# Mutating a minibinder against purine nucleoside phosphorylase

The target was purine nucleoside phosphorylase from a Dadabacteria bacterium.

Target sequence: MRVFRSALLEKCSGVIHGFVHDPGGPDILRIASAYGLEDIITVNQVHGSTVFFVDNAAGEKSVEADSIVTRQKGAGVGVITADCVPVLVCFPDSGCVCAVHAGWRGTSLRAVRECIGAVCEQYSLKPQDAVAVIGPAIWGCCYEVRDDVASRFVSRFSGEGDWLLEKGDGKFLLDLVEINRIELCDAGVQQVEIMNLCTCCQGLPSYRRDGSGTDKMISFLGISS

Starting binder: MKLTQKEQMRELFANFSLKELMKIGKLYRRQRRRERRENGLPDDEEYDPDEFLRFLYEYKANQ

A model of the two together, with the target as the first chain:
């Protein structure tokens, strides 16, 4: 089991978090117990931008979403990835925590910005009070896409092209981590940490490198009871 | 024997540098916002590849 931790979230009193590679897992209940959480709530991720508010749920199971939010103490929220961008968000003053799953499709739908907007509206929070961490993901050094994917980002996202590089023959390198950093900043989040870990390069679970059947990571956070 | 949408996108992308494509993307978003406003439609950020292709074709034709 390999566990990575955010320096920024470590400074948030009462916040429990981790970016975990549990080989053959993740065993969510064992991980939750090891960190003193009653559960780590996950969703049926569908590469969209839908935000699930745990606190509003009436005992639903198998919810389709790509962001999860709670203010319940003792409960964690988490996302499962192998290359896709995991984003953990905490509003320390309100005890609100969010986990976001952002692949290329979810990123193109502004999943991170949608999550920040929805949470701030739901709980009357300010984005500048948030702390956000982008965890291990496939980086622009490895994430090759073709012109069909690139055209989605060219048509939707402004910038100087820092997140898109030509590779030749209709191929591009796409930096989803940088795009999600920009989206967090544009949403008003001022405290953003990027963990400098490429899943493909660093021997972490990577769909691009290993294909279907690869291991997965869980990225989670919660507020202690 | 028409080119597919993907084949058209690939062909058009080959005509422009990445710097030009980013400029074209900016122009496309600006024109789309203006046209929707003029027709009484709300802003959206829907991706429509056929609409973007038509813009690329028109842009190339006016070079």

All structures and outcomes here were computed, and none has been checked by experiment.

## Round 1: lysine 6 to histidine, methionine 22 to alanine, glutamate 46 to leucine

The binder's Met22, in helix 2, rested against the target's Val154, Gly159 and Trp163. Lys6 grazed target Asp147 and Asp148, and Glu46 grazed target Arg156. Predicted binding was greatly diminished. The mutant could not be placed confidently, though removing charges that complemented the target may have hurt.

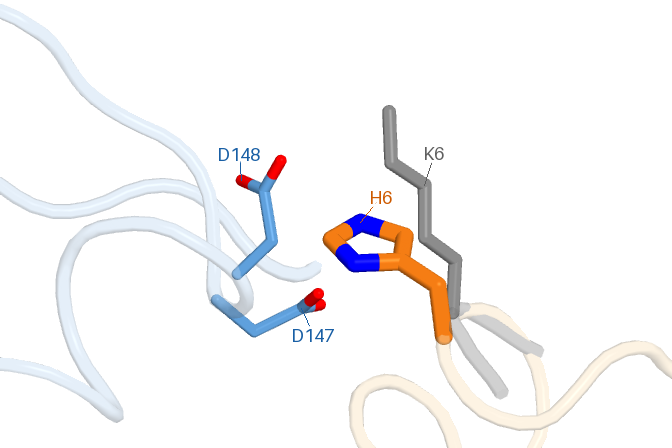
Lysine 6 to histidine, overlaid on the earlier pose near Asp147 and Asp148, with the old side chain gray, the new orange and target residues blue. Here and below, any dashes link polar atoms that lie close in one sampled model; the text counts only contacts that most of the models share.

## Round 2: phenylalanine 13 to isoleucine, leucine 18 to glutamine, arginine 29 to leucine

Phe13, in helix 1, lay against target Asp147, Ser151 and Phe172, and Leu18 covered the target's Leu164–Glu166 strand. Arg29 hydrogen-bonded to the backbone of target Val154 and Phe157. The predicted verdict was a badly impaired binder. No reliable pose emerged, and leucine's side chain could not have supplied those hydrogen bonds.

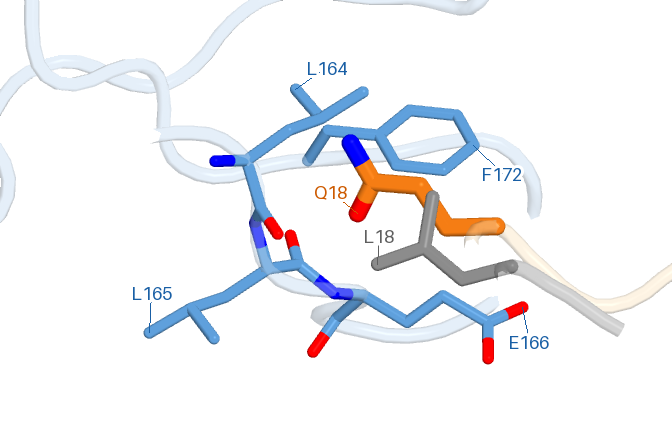
Leucine 18 to glutamine, overlaid near target Leu164, Leu165, Glu166 and Phe172.

## Round 3: phenylalanine 13 to methionine, methionine 22 to leucine, arginine 29 to lysine

These conservative mutations touched the contacts with target Phe172, Trp163 and the Val154 backbone, respectively. The variant was expected to fall behind the incumbent, still the starting design. Its placement was uncertain; perhaps hydrophobicity and charge could not replace a flat ring and a branched hydrogen-bond donor.

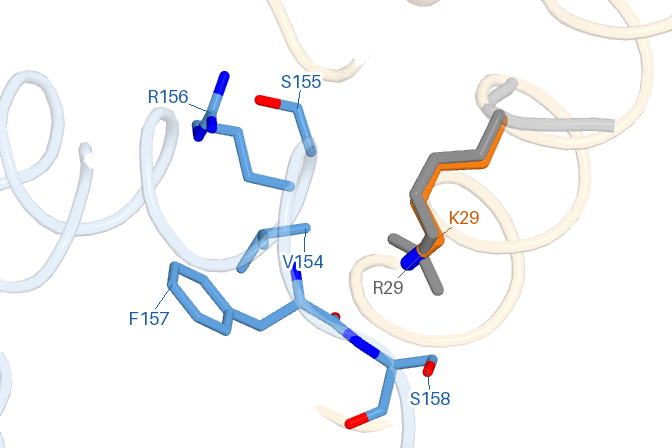
Arginine 29 to lysine beside target Val154 through Ser158.

## Round 4: phenylalanine 13 to tyrosine, leucine 21 to glutamine, tyrosine 28 to phenylalanine, phenylalanine 52 to tyrosine

Phe13 and helix 3's Phe52 shared target Ser151, Tyr28 met target Ser155, and Leu21 brushed target Val154. Together the mutations produced a large predicted loss. No dependable pose remained, possibly because the new polar groups were costly to bury.

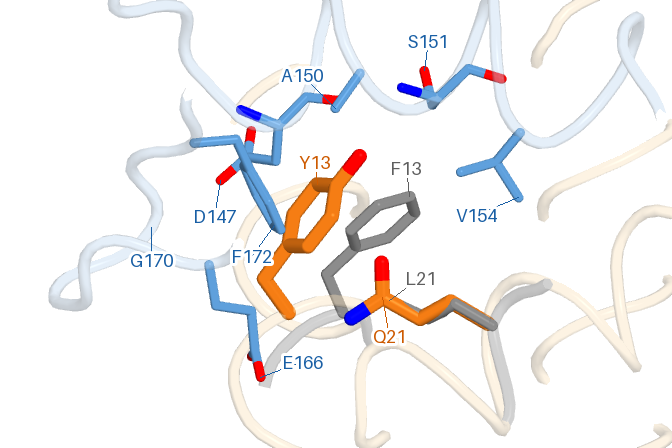
Phenylalanine 13 to tyrosine and leucine 21 to glutamine, overlaid near target Ser151, Val154 and Phe172.

## Round 5: lysine 6 to tyrosine, phenylalanine 13 to arginine, glutamate 45 to alanine

Lys6 skirted the target's aspartates, Phe13 met its Phe172, and the loop residue Glu45 formed a salt bridge with its Arg110. Modelled binding was sharply diminished. The docking was unresolved, but a charge probably suited Phe13's pocket poorly.

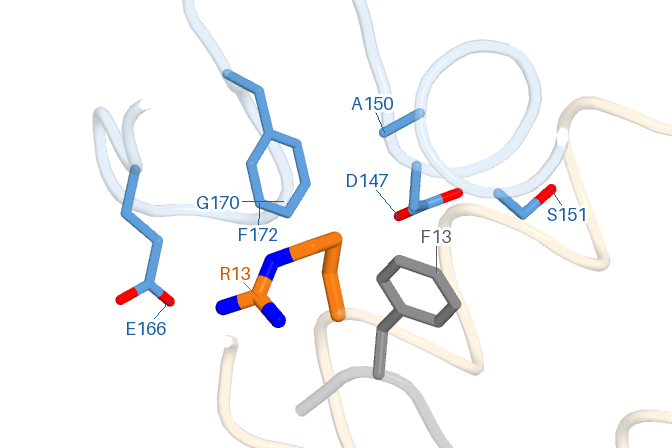
Phenylalanine 13 to arginine, overlaid near target Asp147, Ser151 and Phe172.

## Round 6: arginine 10 to asparagine, leucine 18 to arginine, tyrosine 47 to aspartate

Arg10 touched target Asp147, close to the like-charged Arg146, and Leu18 covered the target strand. The loop's Tyr47 hydrogen-bonded to target Ser151 and leaned on Arg152, Ser155 and Arg156. The computed verdict was an impaired binder. Its pose was unreliable, perhaps because charges replaced useful packing surfaces.

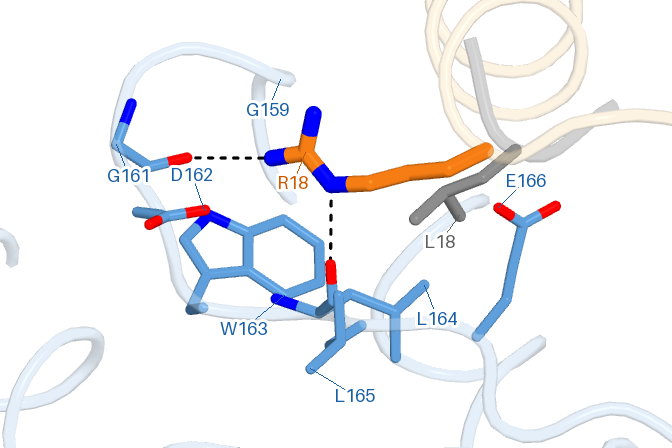
Leucine 18 to arginine beside target Trp163 through Glu166.

## Round 7: tyrosine 28 to phenylalanine, arginine 30 to alanine, aspartate 48 to asparagine

Tyr28 lay on target Ser155, while Arg30 and Asp48 made no lasting target contact. This variant was predicted to come out ahead, and became the incumbent. Phe28 kept Ser155, Lys6 gained target Asp148 and Phe13 gained target Ala150, although Tyr47 let go of Ser151. The binder may have settled differently, but no single mutation could be credited.

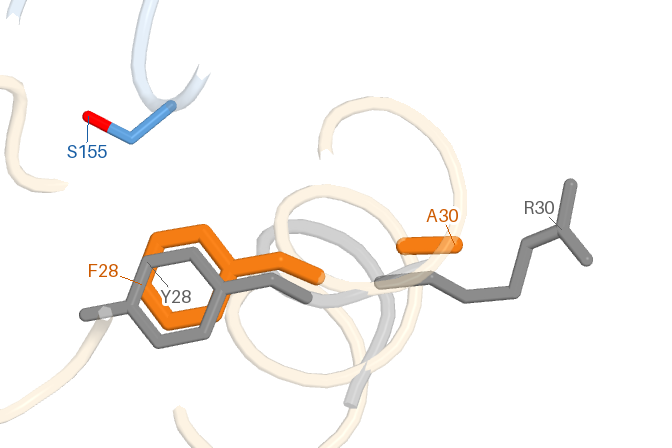
Tyrosine 28 to phenylalanine and arginine 30 to alanine, with target Ser155.

## Round 8: glutamate 38 to alanine, glutamate 51 to leucine, tyrosine 57 to arginine

None of these helical residues engaged the target. Introduced into the incumbent, the mutations produced a predicted gain and were kept. They too stayed off the interface, but Tyr47 recovered its hydrogen bond to target Ser151. Alanine and leucine favor helices, so a steadier fold was one possible cause.

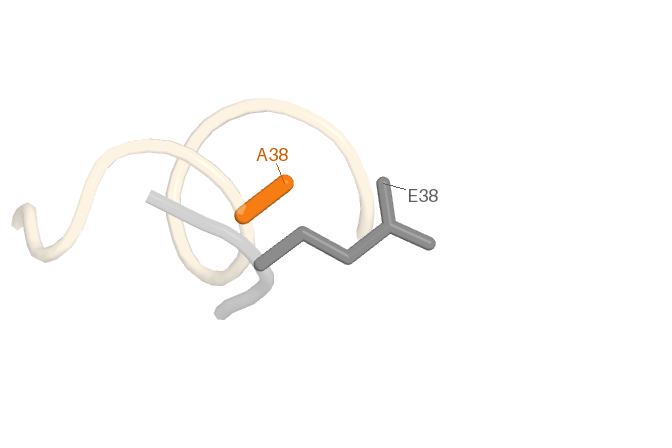
Glutamate 38 to alanine, with no target residue close enough to draw.

## Round 9: methionine 9 to leucine, arginine 10 to tyrosine, tyrosine 47 to arginine

Met9 and Tyr47 met target Ser151, and Arg10 now formed a salt bridge with target Asp147. Predicted binding was much diminished. No convincing complex formed; Arg47 would have faced the target's Arg152 and Arg156, probably unfavorably.

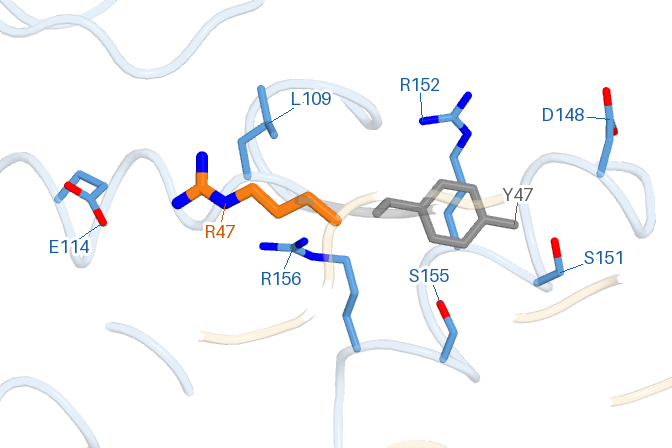
Tyrosine 47 to arginine near target Ser151, Arg152 and Arg156.

## Round 10: arginine 10 to glutamate, leucine 18 to phenylalanine, methionine 22 to serine

Arg10 paired with target Asp147, Leu18 sat on the target strand, and Met22 touched target Gly159 and Trp163. The modelled verdict was a severely impaired binder. The pose was doubtful, but Glu10 may have repelled Asp147, and Phe18 may have been too bulky.

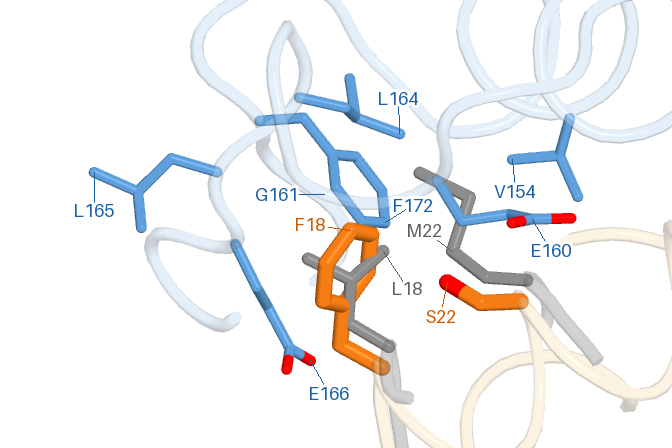
Leucine 18 to phenylalanine and methionine 22 to serine near target Val154, Leu164 and Phe172.

## Round 11: arginine 10 to isoleucine, glycine 25 to alanine, arginine 29 to methionine, phenylalanine 52 to lysine

Arg10 and Arg29 held their polar links to the target, Gly25 skimmed its Val154 and Ser155, and Phe52 covered its Ser151 and Ser155. The variant was expected to trail far behind. It found no secure position, plausibly because neither arginine's bonds could survive.

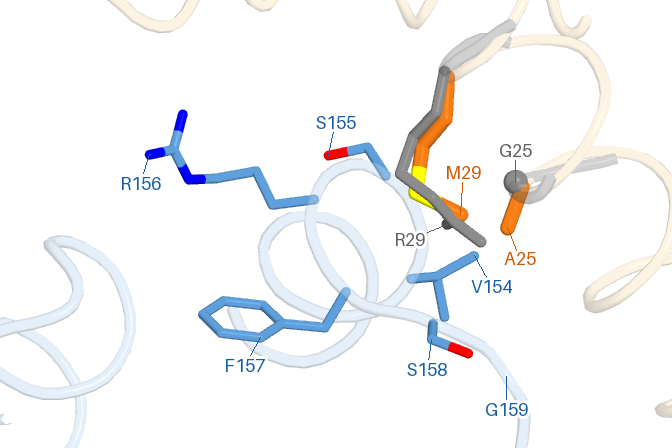
Arginine 29 to methionine and glycine 25 to alanine, overlaid near target Val154 through Gly159.

## Round 12: methionine 9 to phenylalanine, phenylalanine 28 to tyrosine, arginine 29 to tyrosine

Met9 touched target Ser151, Phe28 touched target Ser155, and Arg29 bound the target backbone. The mutations produced a predicted loss. Phe9 added target Asp147 and Asp148, and Tyr28 kept Ser155, but Tyr29 only grazed the surface. Its backbone hydrogen bonds were gone, as were the salt bridges from Lys6 and Arg10, which probably outweighed the extra packing.

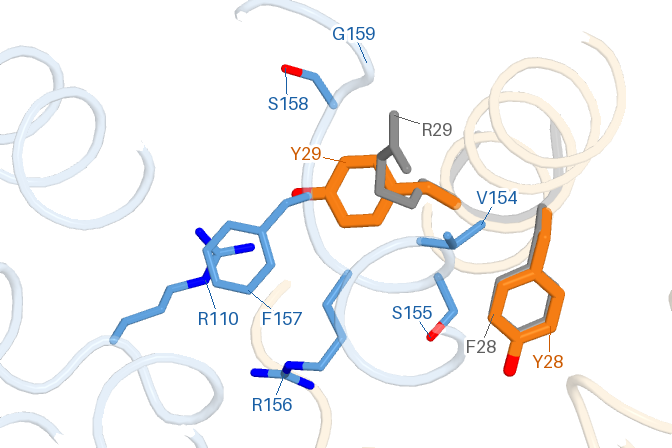
Arginine 29 to tyrosine and phenylalanine 28 to tyrosine near target Val154 through Phe157.

## Round 13: methionine 22 to glutamine, phenylalanine 28 to tyrosine, alanine 30 to arginine

Met22 lay on target Gly159 and Trp163, Phe28 on target Ser155, and Ala30 off the interface. Predicted binding was preserved, and the incumbent stayed. Gln22 made only glancing contacts, while Tyr47 gained packing against target Ser151 and Ser155. Methionine thus appeared dispensable, as did round 7's mutations at 28 and 30.

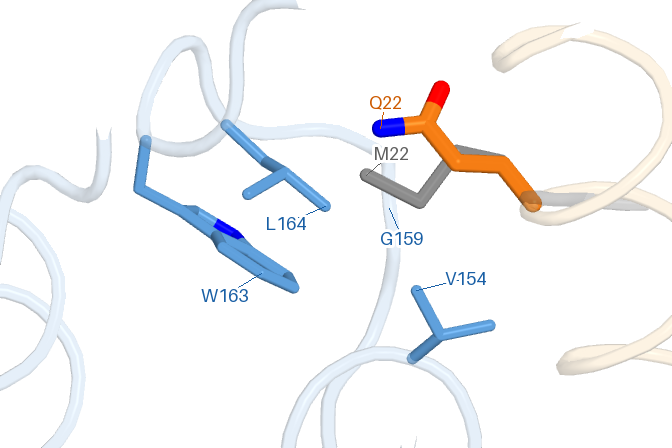
Methionine 22 to glutamine near target Val154, Gly159, Trp163 and Leu164.

## Round 14: leucine 12 to tyrosine, asparagine 15 to tyrosine, methionine 22 to asparagine

Only Met22 contacted the target, at Gly159 and Trp163. The predicted verdict was an improved binder, and all three mutations went forward. Asn22 moved to target Glu160, and the tyrosines stayed clear. Phe13 reached target Val154, and Asp44 formed salt bridges with target Arg110 and Arg156. These gains may have outweighed Lys6 losing target Asp148 and Phe52 losing target Ser151.

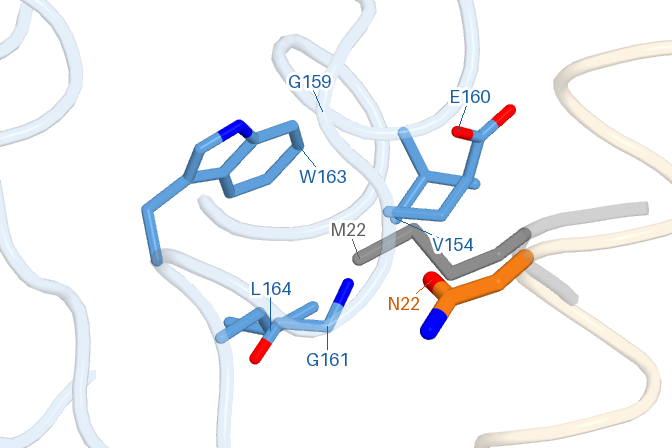
Methionine 22 to asparagine near target Gly159, Glu160 and Trp163.

## Round 15: arginine 10 to methionine, phenylalanine 28 to methionine, glutamate 45 to aspartate

Arg10 paired with target Asp147, Phe28 met target Ser155, and Glu45 made a backbone hydrogen bond to target Arg156. The variant was expected to land far behind. With no trustworthy pose, the forfeited salt bridge and ring were only suspects.

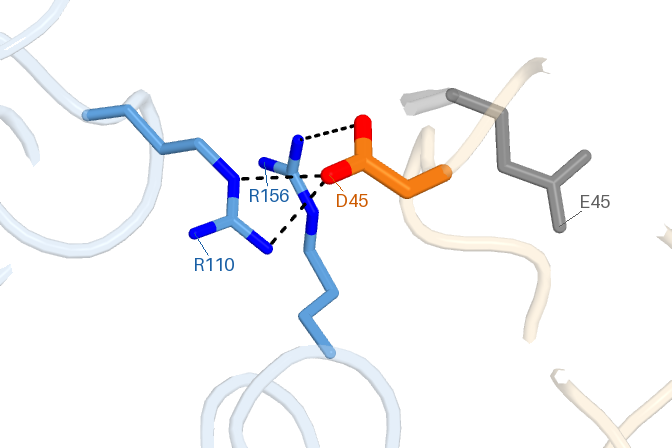
Glutamate 45 to aspartate near target Arg110 and Arg156.

## Round 16: leucine 18 to alanine, glutamate 45 to leucine, tyrosine 47 to arginine

Leu18 covered the target strand, while Glu45 and Tyr47 adjoined target Arg156. The mutations produced a large computed loss. The binder had no clear placement; likely liabilities were reduced packing at 18 and a more positive loop facing target arginines.

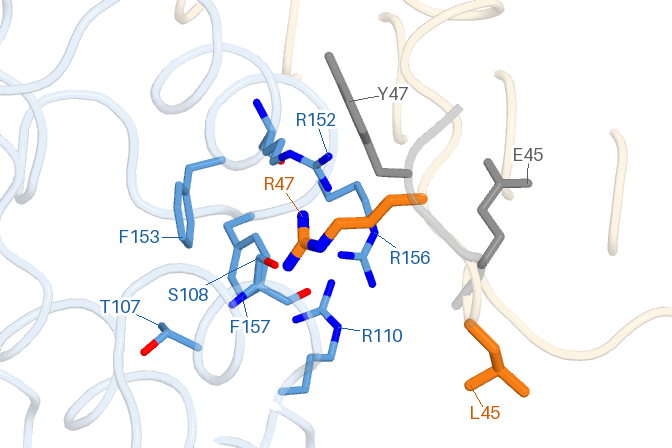
Tyrosine 47 to arginine and glutamate 45 to leucine, overlaid near target Arg110, Arg152 and Arg156.

## Round 17: methionine 1 to glutamine, glutamate 11 to alanine, asparagine 39 to glutamine, leucine 56 to methionine

None of these residues had a persistent target contact. Predicted binding was enhanced, and the mutant became the incumbent. The replacements also stayed clear, so the contacts did not explain the gain.

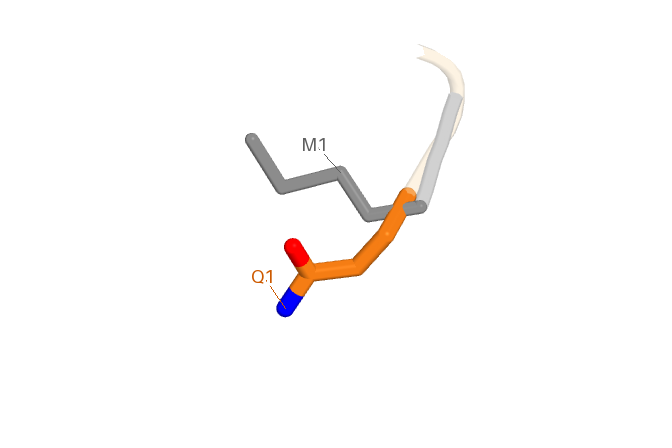
Methionine 1 to glutamine, with no target residue close enough to draw.

## Round 18: leucine 18 to lysine, phenylalanine 28 to threonine, tyrosine 47 to tryptophan

Leu18 now reached target Phe172 as well as the strand, Phe28 met target Ser155, and Tyr47 hydrogen-bonded to target Ser151. The predicted verdict was a greatly impaired binder. No firm pose emerged; lysine probably suited the hydrophobic patch poorly, and tryptophan lacked tyrosine's hydroxyl.

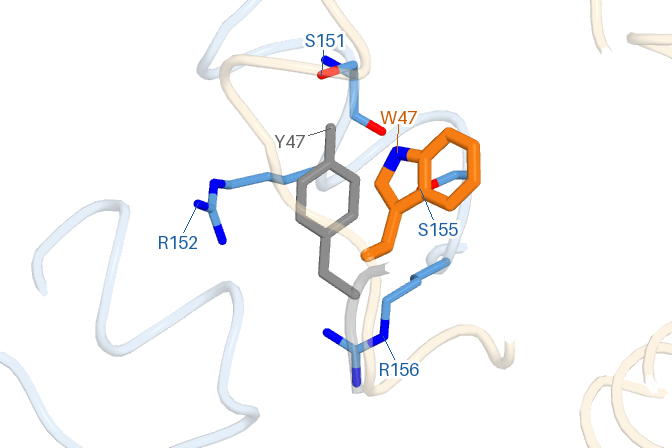
Tyrosine 47 to tryptophan, overlaid near target Ser151, Arg152, Ser155 and Arg156.

## What the target wants

The best design came from round 17 and carried the mutations of rounds 7, 8, 14 and 17. It had a confidently modelled interface and was predicted to bind far better than the start.

Final binder: QKLTQKEQMRAYFAYFSLKELNKIGKLFRAQRRRERRAQGLPDDEEYNPDLFLRFMREYKANQ

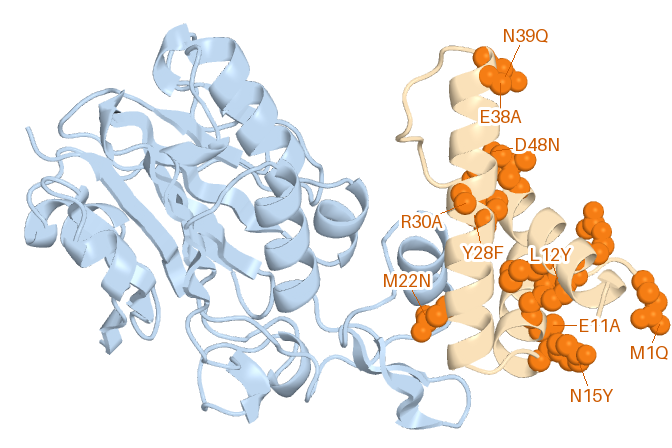
The final complex, with the target pale blue, the binder pale orange and mutated side chains as orange spheres.

The predictions favored nonpolar packing along the target's Asp147–Arg156 helix and neighboring strands. The binder's Phe13 and Leu18 met target Phe172, Met9 and Phe52 covered target Ser151, and an aromatic ring at 28 lay on target Ser155. Around these, the predictions favored specific polar partners: Arg10 for target Asp147, Arg29 for the backbone of target Val154 and Phe157, Tyr47 for target Ser151, and an acidic loop, Asp44 and Glu45, by target Arg110 and Arg156. Binder position 22 accepted a polar amide.

The modelling argued against charges at 13, 18 or 52, a positive loop facing the target's arginines, and replacing Arg10, Arg29 or Tyr47. Mutations always came in groups, so these assignments remained inferences. Every predicted gain left the central contact residues in place and changed mostly positions away from the target.